Biochemist: The target is a STAS domain-containing protein from Cyanophyceae.

Target sequence: MSFAIRVIKPSSFLSVAATNLFLTEIKKAIASNAAIVLVDFERIPSMSSANFLTVVKALKLVRSSGCKLFLCSLSQQIRMLFELTGLDQVVTILSDADEFAAYVQMQRATVEVPRQPKVEIEATQVDALKLAS

Starting nanobody, numbered sequentially: QVQLVESGGGLVQAGGSLRLSCAASGSDLTFASMGWYRQAPGKQREVVATSLYNGQTLYADSVKGRFTISRDNDKNTVDLQMNNLKPEDTADYYCRASTSSRDRATLAYWGQGTQVTVSS

The two are predicted to dock like this:
């Protein structure tokens, strides 16, 4: 059995446009029938309440689609938001992308387990470059 | 400086049990995850079990039902109870602990490893 894996690594939540790009990437992963979605927060040091609500909306979409959802690389501030809302009890939060890759490979994920920054760069850097230009 | 020290490895016959222990020493750190990895000769390092900060545990399929991870946050220790050991469990076992970024970086720490040999 093969699995489709999508890694979404947002670069910013500082603007409405950047936040909408995140939602778009989530919807694309669902539309492509991804079996597993990882959201990697390595580039996001903190979130406003508005950012957090948008993230929660996106996570609900992934869960309702039947995709397995993993998060990683949460800062302490972001982890606190999940703890205060109890959402840390309903999502799997790993420490980093290496931990994700180890478990996904052990669970017969497809050969496209993304450990390489270029997959993340293509998903998020292309969108960021369009915004910057 | 954080140091992770593993203990409890050794030689055991198939069907036997071992308990590995890992103690973290150093500054006052809160770890987002603590867990065990292993590496057999000629193979890539693989995850065995992880204890996440919310109490959730994750296990590799090959060890589910045989291995149990437990964590003591007061002592910053993580133990791996290994039951019904098989020759394919022979490996160097490594403790890994990682912190969540307070701002921008996640720091991961590794122990030096403890050897487990399971003879048939």
């Amino acid at each position: 059995m093969s699995f489709a894996i999508r890694v979404i690594k947002p670069s910013s939540f500082l603007s409405v446009a950047a936040t909408n790009l995140f939602l778009t990437e989530i919807k694309k992963a669902i539309a492509s029938n991804a079996a597993i979605v990882l959201v990697d927060f390595e580039r996001i040091p903190s979130m406003s309440s508005a950012n957090f609500l948008t993230v929660v909306k996106a996570l609900k979409l992934v869960r309702s689609s039947g995709c397995k959802l993993f998060l990683c690389s949460l800062s302490q501030q972001i982890r606190m938001l999940f703890e205060l809302t109890g959402l840390d009890q309903v999502v799997t939060i790993l420490s980093d992308a290496d931990e994700f890759a180890a478990y996904v490979q052990m669970q017969r994920a497809t050969v496209e387990v993304p450990r390489q920054p270029k997959v993340e760069i293509e998903a998020t850097q292309v969108d960021a470059l369009k915004l910057a230009s | 400086q954080v140091q992770l020290v593993e203990s409890g490895g050794g030689l055991v016959q198939a069907g036997g049990s071992l308990r590995l222990s890992c103690a973290a020493s150093g500054s006052d750190l809160t770890f987002a995850s603590m867990g065990w990895y292993r590496q057999a000769p000629g193979k890539q390092r693989e995850v065995v079990a992880t204890s996440l900060y919310n109490g959730q545990t994750l296990y590799a399929d090959s060890v589910k039902g045989r291995f149990t991870i437990s964590r003591d946050n007061d002592k910053n220790t993580v133990d791996l109870q290994m039951n019904n050991l098989k020759p394919e469990d022979t490996a160097d076992y490594y403790c890994r602990a990682s912190t969540s970024s307070r701002d921008r970086a996640t720091l991961a720490y590794w122990g030096q490893g403890t050897q487990v040999t399971v003879s048939s």

Every structure and binding outcome here comes from prediction, not measurement.

The first round changes the binder's Leu52, in CDR2, to Asp. What happens?

Structural biologist: Leu52 rests against Leu94 on a target strand. Predicted binding is much weaker, with no reliable placement for the binder. Partly burying a charge against a hydrophobic side chain is probably costly. The starting design remains the template.

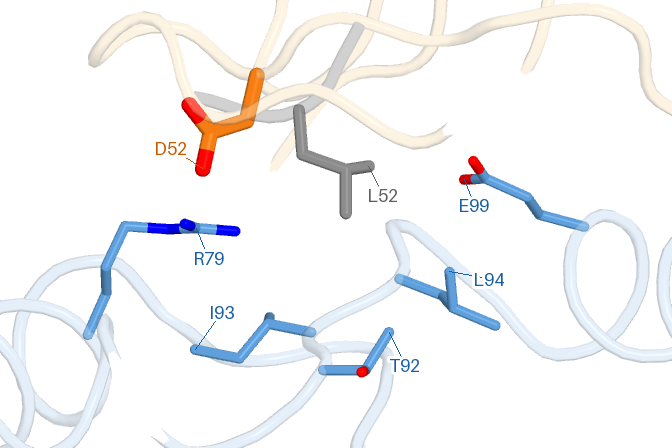
Leu52 to Asp near target Leu94, with the old side chain gray, the new one orange and target residues blue. Each close-up shows one of several predicted models, with close polar atoms joined by dashes; the text goes by what most predictions agree on, which may be fewer bonds.

Biochemist: What about Thr50 to Ile together with Leu52 to Tyr?

Structural biologist: Both are in CDR2, where Thr50 hydrogen-bonds to the target's Tyr103 and Leu52 meets its Leu94. The pair makes predicted binding far weaker and the pose uncertain. Isoleucine lacks threonine's hydroxyl and tyrosine may be too bulky, but their effects cannot be separated.

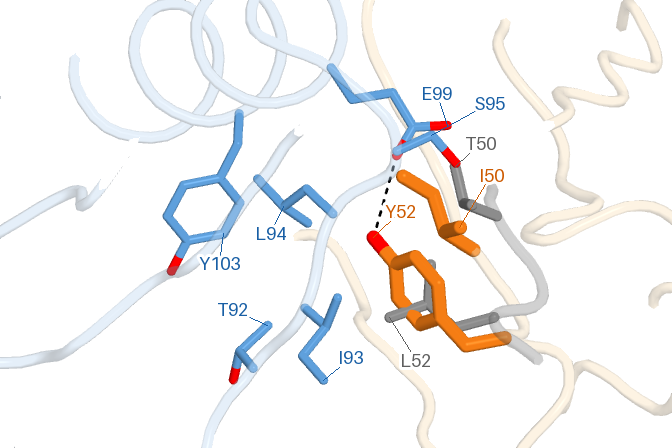
Thr50 to Ile and Leu52 to Tyr, with target Leu94 and Tyr103.

Biochemist: In CDR3, how do Asp103 to Leu and Thr106 to Ser fare?

Structural biologist: Asp103 only grazes the target's Pro45 and Ser75, and Thr106 its Ser95 and Asp96. Predicted binding is stronger, and this becomes the template. Leu103 lies against Pro45, while Ser106 hydrogen-bonds to the Ser95 backbone. The binder's Ser100 and Arg102 also gain backbone hydrogen bonds to target Gln76 and Gln77, respectively. Leucine plausibly suits proline's nonpolar ring better than a carboxylate does, though either substitution could be responsible.

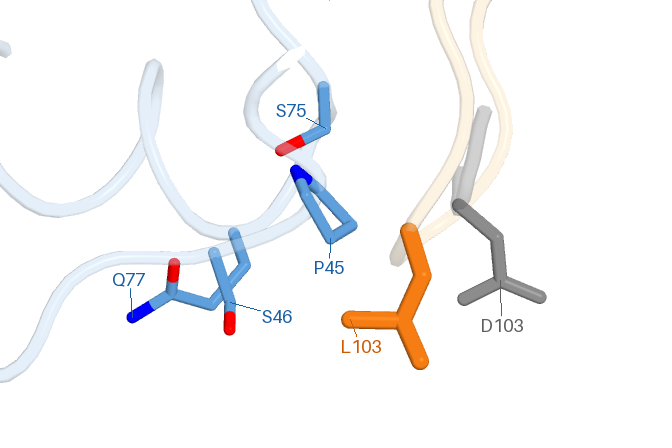
Asp103 to Leu beside target Pro45, Ser75 and Gln77.

Biochemist: Next come Leu58 to Arg in CDR2 and Arg96 to Tyr in CDR3.

Structural biologist: Leu58 lightly brushes the target's Leu94 and Tyr103. Arg96 forms salt bridges with target Asp96 and Glu99 and hydrogen-bonds to Ser95. Predicted binding is much weaker, and no trustworthy pose emerges. Tyrosine cannot supply the positive charge this acidic patch seems to favor, though arginine beside hydrophobic residues could also hurt.

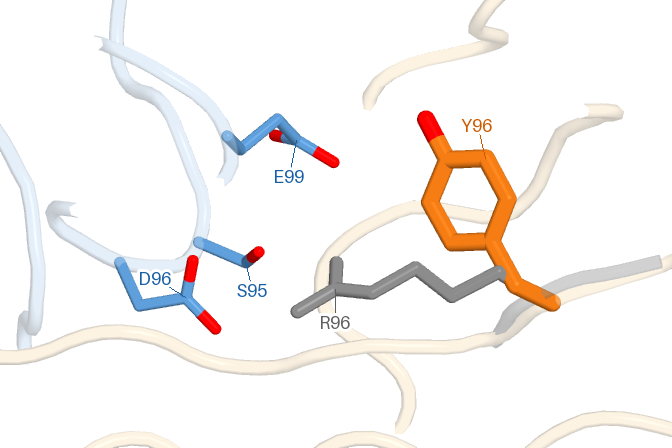
Arg96 to Tyr, overlaid on the template's pose, with target Ser95, Asp96 and Glu99.

Biochemist: And Leu58 to Phe, paired with Arg102 to Lys in CDR3?

Structural biologist: Leu58 has those same light contacts, and Arg102 hydrogen-bonds backbone to backbone with target Gln77. Again, predicted binding is far weaker. Phe58 does settle against the target's Thr92 and Tyr103, but Lys102 holds no lasting contact. Elsewhere, the salt bridge from binder Arg96 to target Glu99 disappears, and binder Ser100 trades target Gln76 for Leu74. Either substitution may disturb the wider fit.

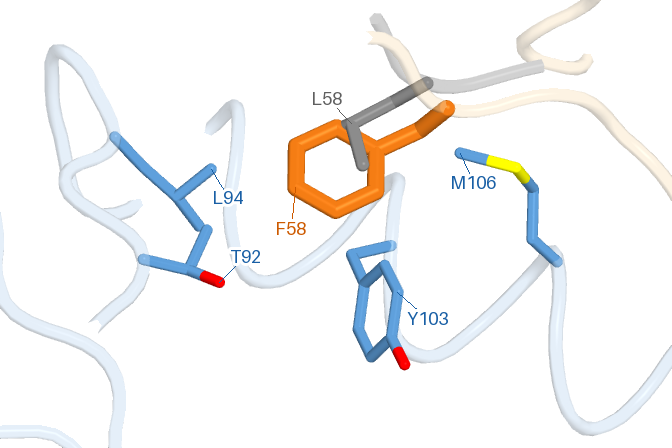
Leu58 to Phe among target Thr92, Leu94, Tyr103 and Met106.

Biochemist: What does Tyr53 to Gln do in CDR2?

Structural biologist: Tyr53 leans on Arg79 and Glu83 in a target helix. Predicted binding is much stronger, making this the new template. Gln53 keeps contact with Arg79 and adds a hydrogen bond to it, although binder Ala105 loses touch with target Glu42. A slim, flexible amide probably suits this charged surface better than an aromatic ring.

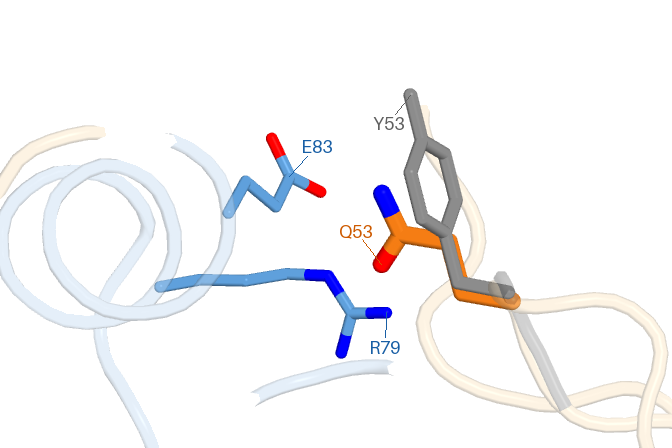
Tyr53 to Gln with target Arg79 and Glu83.

Biochemist: How about Arg102 to Asp?

Structural biologist: Arg102 has its backbone bond to target Gln77. With aspartate, predicted binding is far weaker. The binder shifts, Asp102 only skims the target's Ser75 and Gln76, and binder Ser100 and Ser101 lose their backbone bonds to Gln76. Since the lysine variant also lost the Gln77 bond, arginine may support this loop's shape through more than charge.

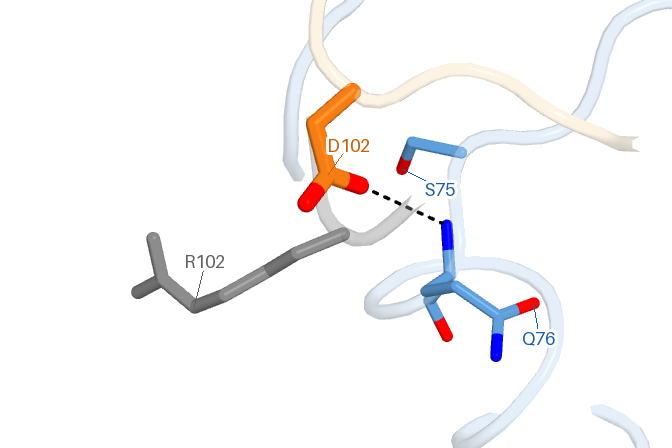
Arg102 to Asp near target Ser75 and Gln76, with the old binder overlaid on the new pose.

Biochemist: Suppose Asn54 goes to Ile in CDR2, and Arg104 to Lys in CDR3?

Structural biologist: Asn54 hydrogen-bonds to the backbone of target Asp88, while Arg104 makes only glancing contact with target Leu74, Ser75 and Gln76. Predicted binding is much weaker, without a dependable pose. Isoleucine's side chain cannot hydrogen-bond, which is a plausible cause, but it is not tested alone.

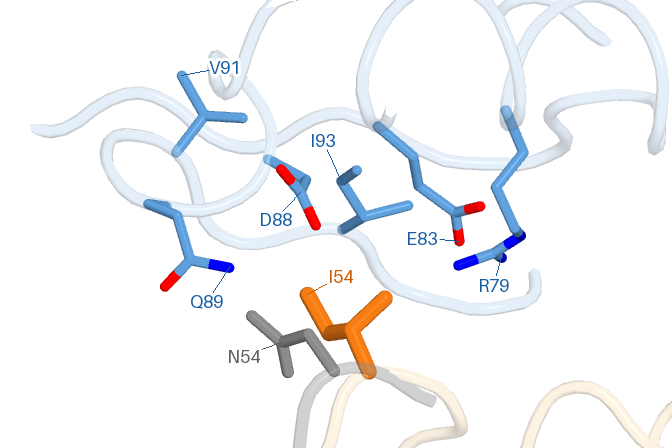
Asn54 to Ile near target Asp88, Gln89 and Val91.

Biochemist: This round combines Ser100 to Asn and Ser106 to Pro, both in CDR3.

Structural biologist: Ser100 has a backbone hydrogen bond to target Gln76, and Ser106 sits against target Ser95. Predicted binding comes out stronger, so both enter the template. Asn100 hydrogen-bonds to Gln76 and nestles against it, while Pro106 contacts the target's Ser73 as well as Ser95. The amide may fit glutamine better and proline may stiffen the loop, but the credit cannot be divided.

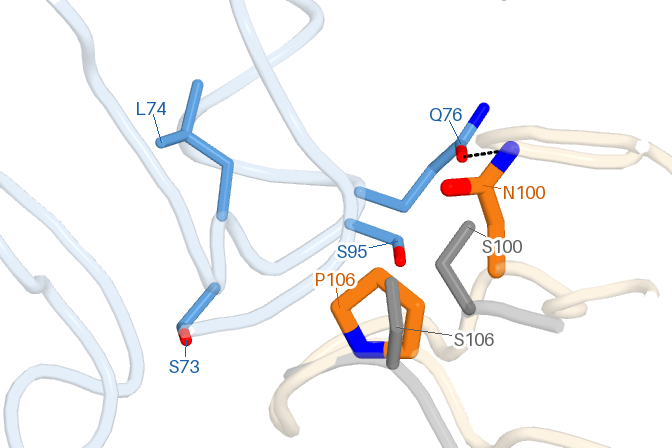
Ser100 to Asn and Ser106 to Pro, with target Ser73, Gln76 and Ser95.

Biochemist: What follows from Ala32 to Glu in CDR1, with Ser98 to Arg in CDR3?

Structural biologist: Both face target Ser95, Ala32 touching it and Ser98 hydrogen-bonding to it. The result is much weaker predicted binding and no convincing pose. Long, charged side chains may crowd this spot, and glutamate could also be repelled by the target's Asp96 and Glu99.

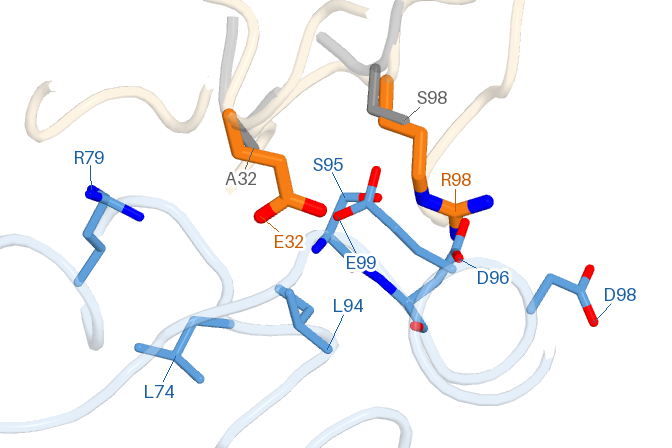
Ala32 to Glu and Ser98 to Arg, overlaid on the template's pose, around target Ser95, Asp96 and Glu99.

Biochemist: And Pro106 to Phe?

Structural biologist: Pro106 lies against the target's Ser73 and Ser95. Phenylalanine leaves predicted binding far weaker. The binder moves, Phe106 hardly reaches Ser95, and binder Ser33 and Arg96 lose their hydrogen bonds to that serine. Binder Asn100 gains contact with target Arg79 while slipping off its close fit with Gln76. The aromatic ring is probably too large where threonine, serine and proline are accommodated.

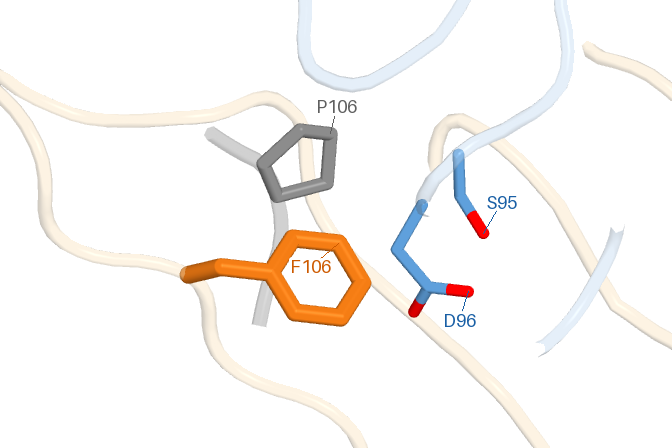
Pro106 to Phe near target Ser95 and Asp96, with the old binder overlaid on the new pose.

Biochemist: What if the proline moves, through Ala105 to Pro and Pro106 to Ser?

Structural biologist: Both touch target Ser73, and Pro106 also meets Ser95. Predicted binding is much weaker. Pro105 contacts target Glu42 and Ser106 hydrogen-bonds to the Ser95 backbone, but binder Asn100 and Arg102 lose their bonds to target Gln76. Earlier templates tolerate Ser106, so Pro105 may be distorting the loop, though losing Pro106 could contribute.

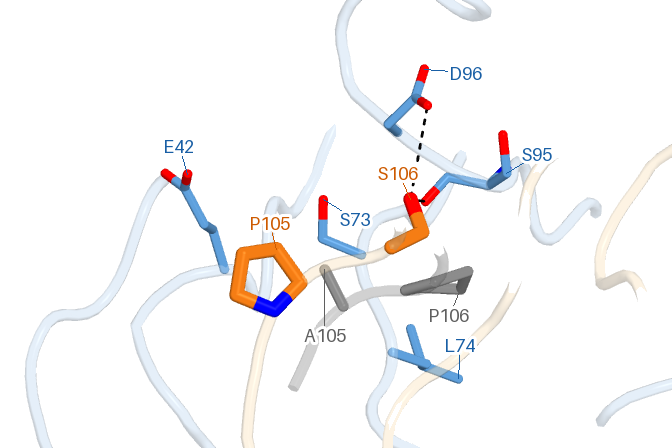
Ala105 to Pro and Pro106 to Ser, with target Glu42, Ser73 and Ser95.

Biochemist: How does Arg104 to Ser do?

Structural biologist: Arg104 just brushes the target's Leu74, Ser75 and Gln76. Predicted binding is essentially unchanged, and the template keeps arginine. Serine makes the same faint contacts, so this side chain seems to matter little. That points toward Ile54 as the likelier problem in the earlier pairing with Lys104.

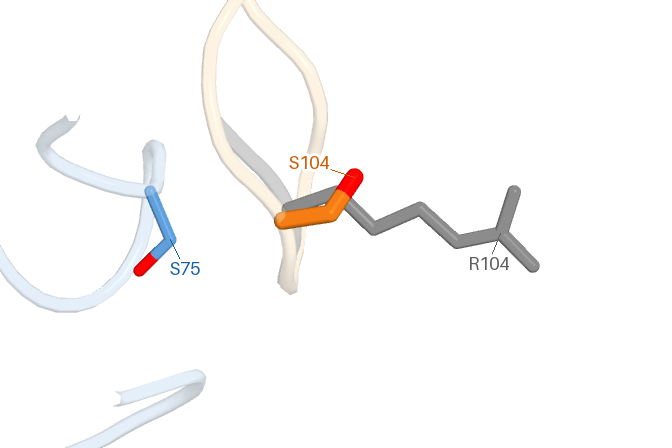
Arg104 to Ser beside target Ser75.

Biochemist: In CDR1, what about Thr30 to Val and Ser33 to Ala?

Structural biologist: Thr30 is only marginally in contact with target Gln76, whereas Ser33 hydrogen-bonds to target Ser95 and Glu99. Predicted binding is far weaker, and the binder's position is unresolved. Each substitution removes a hydroxyl. Ser33's looks the costlier loss, although the pair cannot establish that.

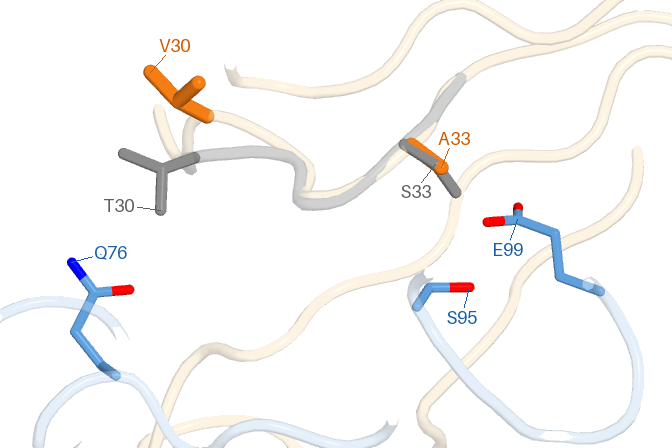
Thr30 to Val and Ser33 to Ala, overlaid on the template's pose, with target Gln76, Ser95 and Glu99.

Biochemist: And Leu52 to Val with Ser101 to Arg?

Structural biologist: Leu52 contacts target Leu94, and Ser101, in CDR3, bonds backbone to backbone with target Gln76. Together they give much weaker predicted binding. Val52 still meets Leu94, but the binder shifts and Arg101 only grazes target Ser75 and Gln76. Binder Asn100 loses its Gln76 bond, and new CDR2 contacts with target Asp88 and Ile93 apparently fail to compensate. Arginine's bulk may displace CDR3, or the shorter valine may reseat CDR2.

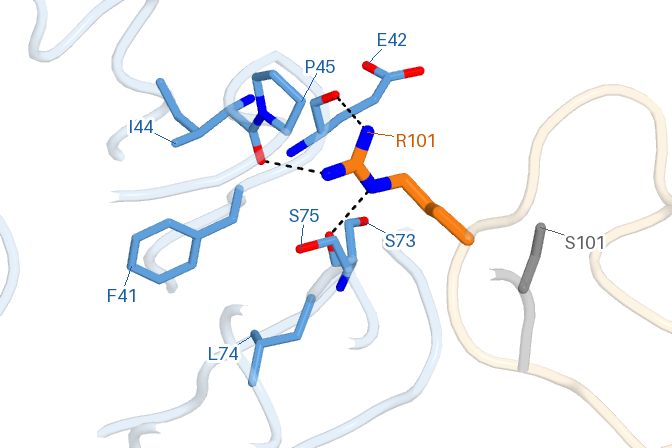
Ser101 to Arg near target Pro45, Ser73 and Ser75, with the old binder overlaid on the new pose.

Biochemist: Which design is best overall?

Structural biologist: The one carrying Tyr53 to Gln, Ser100 to Asn, Asp103 to Leu and Thr106 to Pro. Its predicted binding is much stronger than the starting design's, with a confidently modelled interface.

Final sequence: QVQLVESGGGLVQAGGSLRLSCAASGSDLTFASMGWYRQAPGKQREVVATSLQNGQTLYADSVKGRFTISRDNDKNTVDLQMNNLKPEDTADYYCRASTNSRLRAPLAYWGQGTQVTVSS

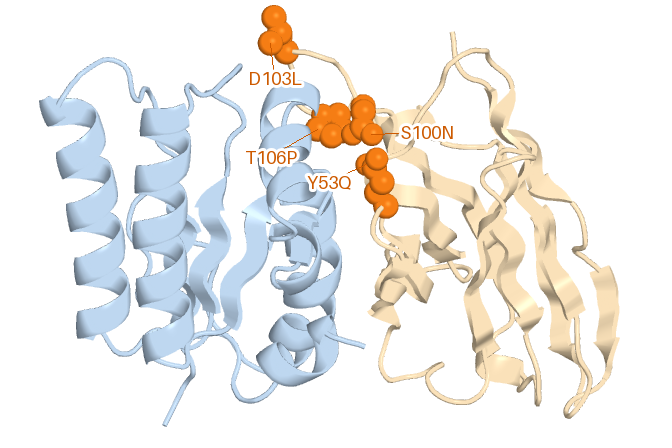
The final complex, with the target pale blue, the binder pale orange and side chains that differ from the start as orange spheres.

Biochemist: So what does this target want from a binder?

Structural biologist: Around the target's Ser95, Asp96 and Glu99, the predictions favor a positive charge at binder Arg96, small hydroxyl donors at Ser33 and Ser98, and compact Ala32 and Pro106. They favor binder amides at Gln53, Asn54 and Asn100, facing target Arg79, the Asp88 backbone and Gln76, respectively. Binder Ser101 and Arg102 secure backbone bonds to the target's Gln76 and Gln77.

Nonpolar contacts complete the interface. Binder Leu52, Leu58 and Leu103 meet target Leu94, Tyr103 and Pro45, respectively, while framework residues including Tyr37 and Val47 cover the target's Ala102 and Met106. Binder position 104 appears permissive.

The clearest things to avoid in the binder are aspartate at 52 or 102 and an aromatic ring at 53 or 106. Less certainly, because the evidence comes from paired substitutions, the predictions disfavor crowding target Ser95, removing its hydrogen-bond partners or moving proline to binder position 105.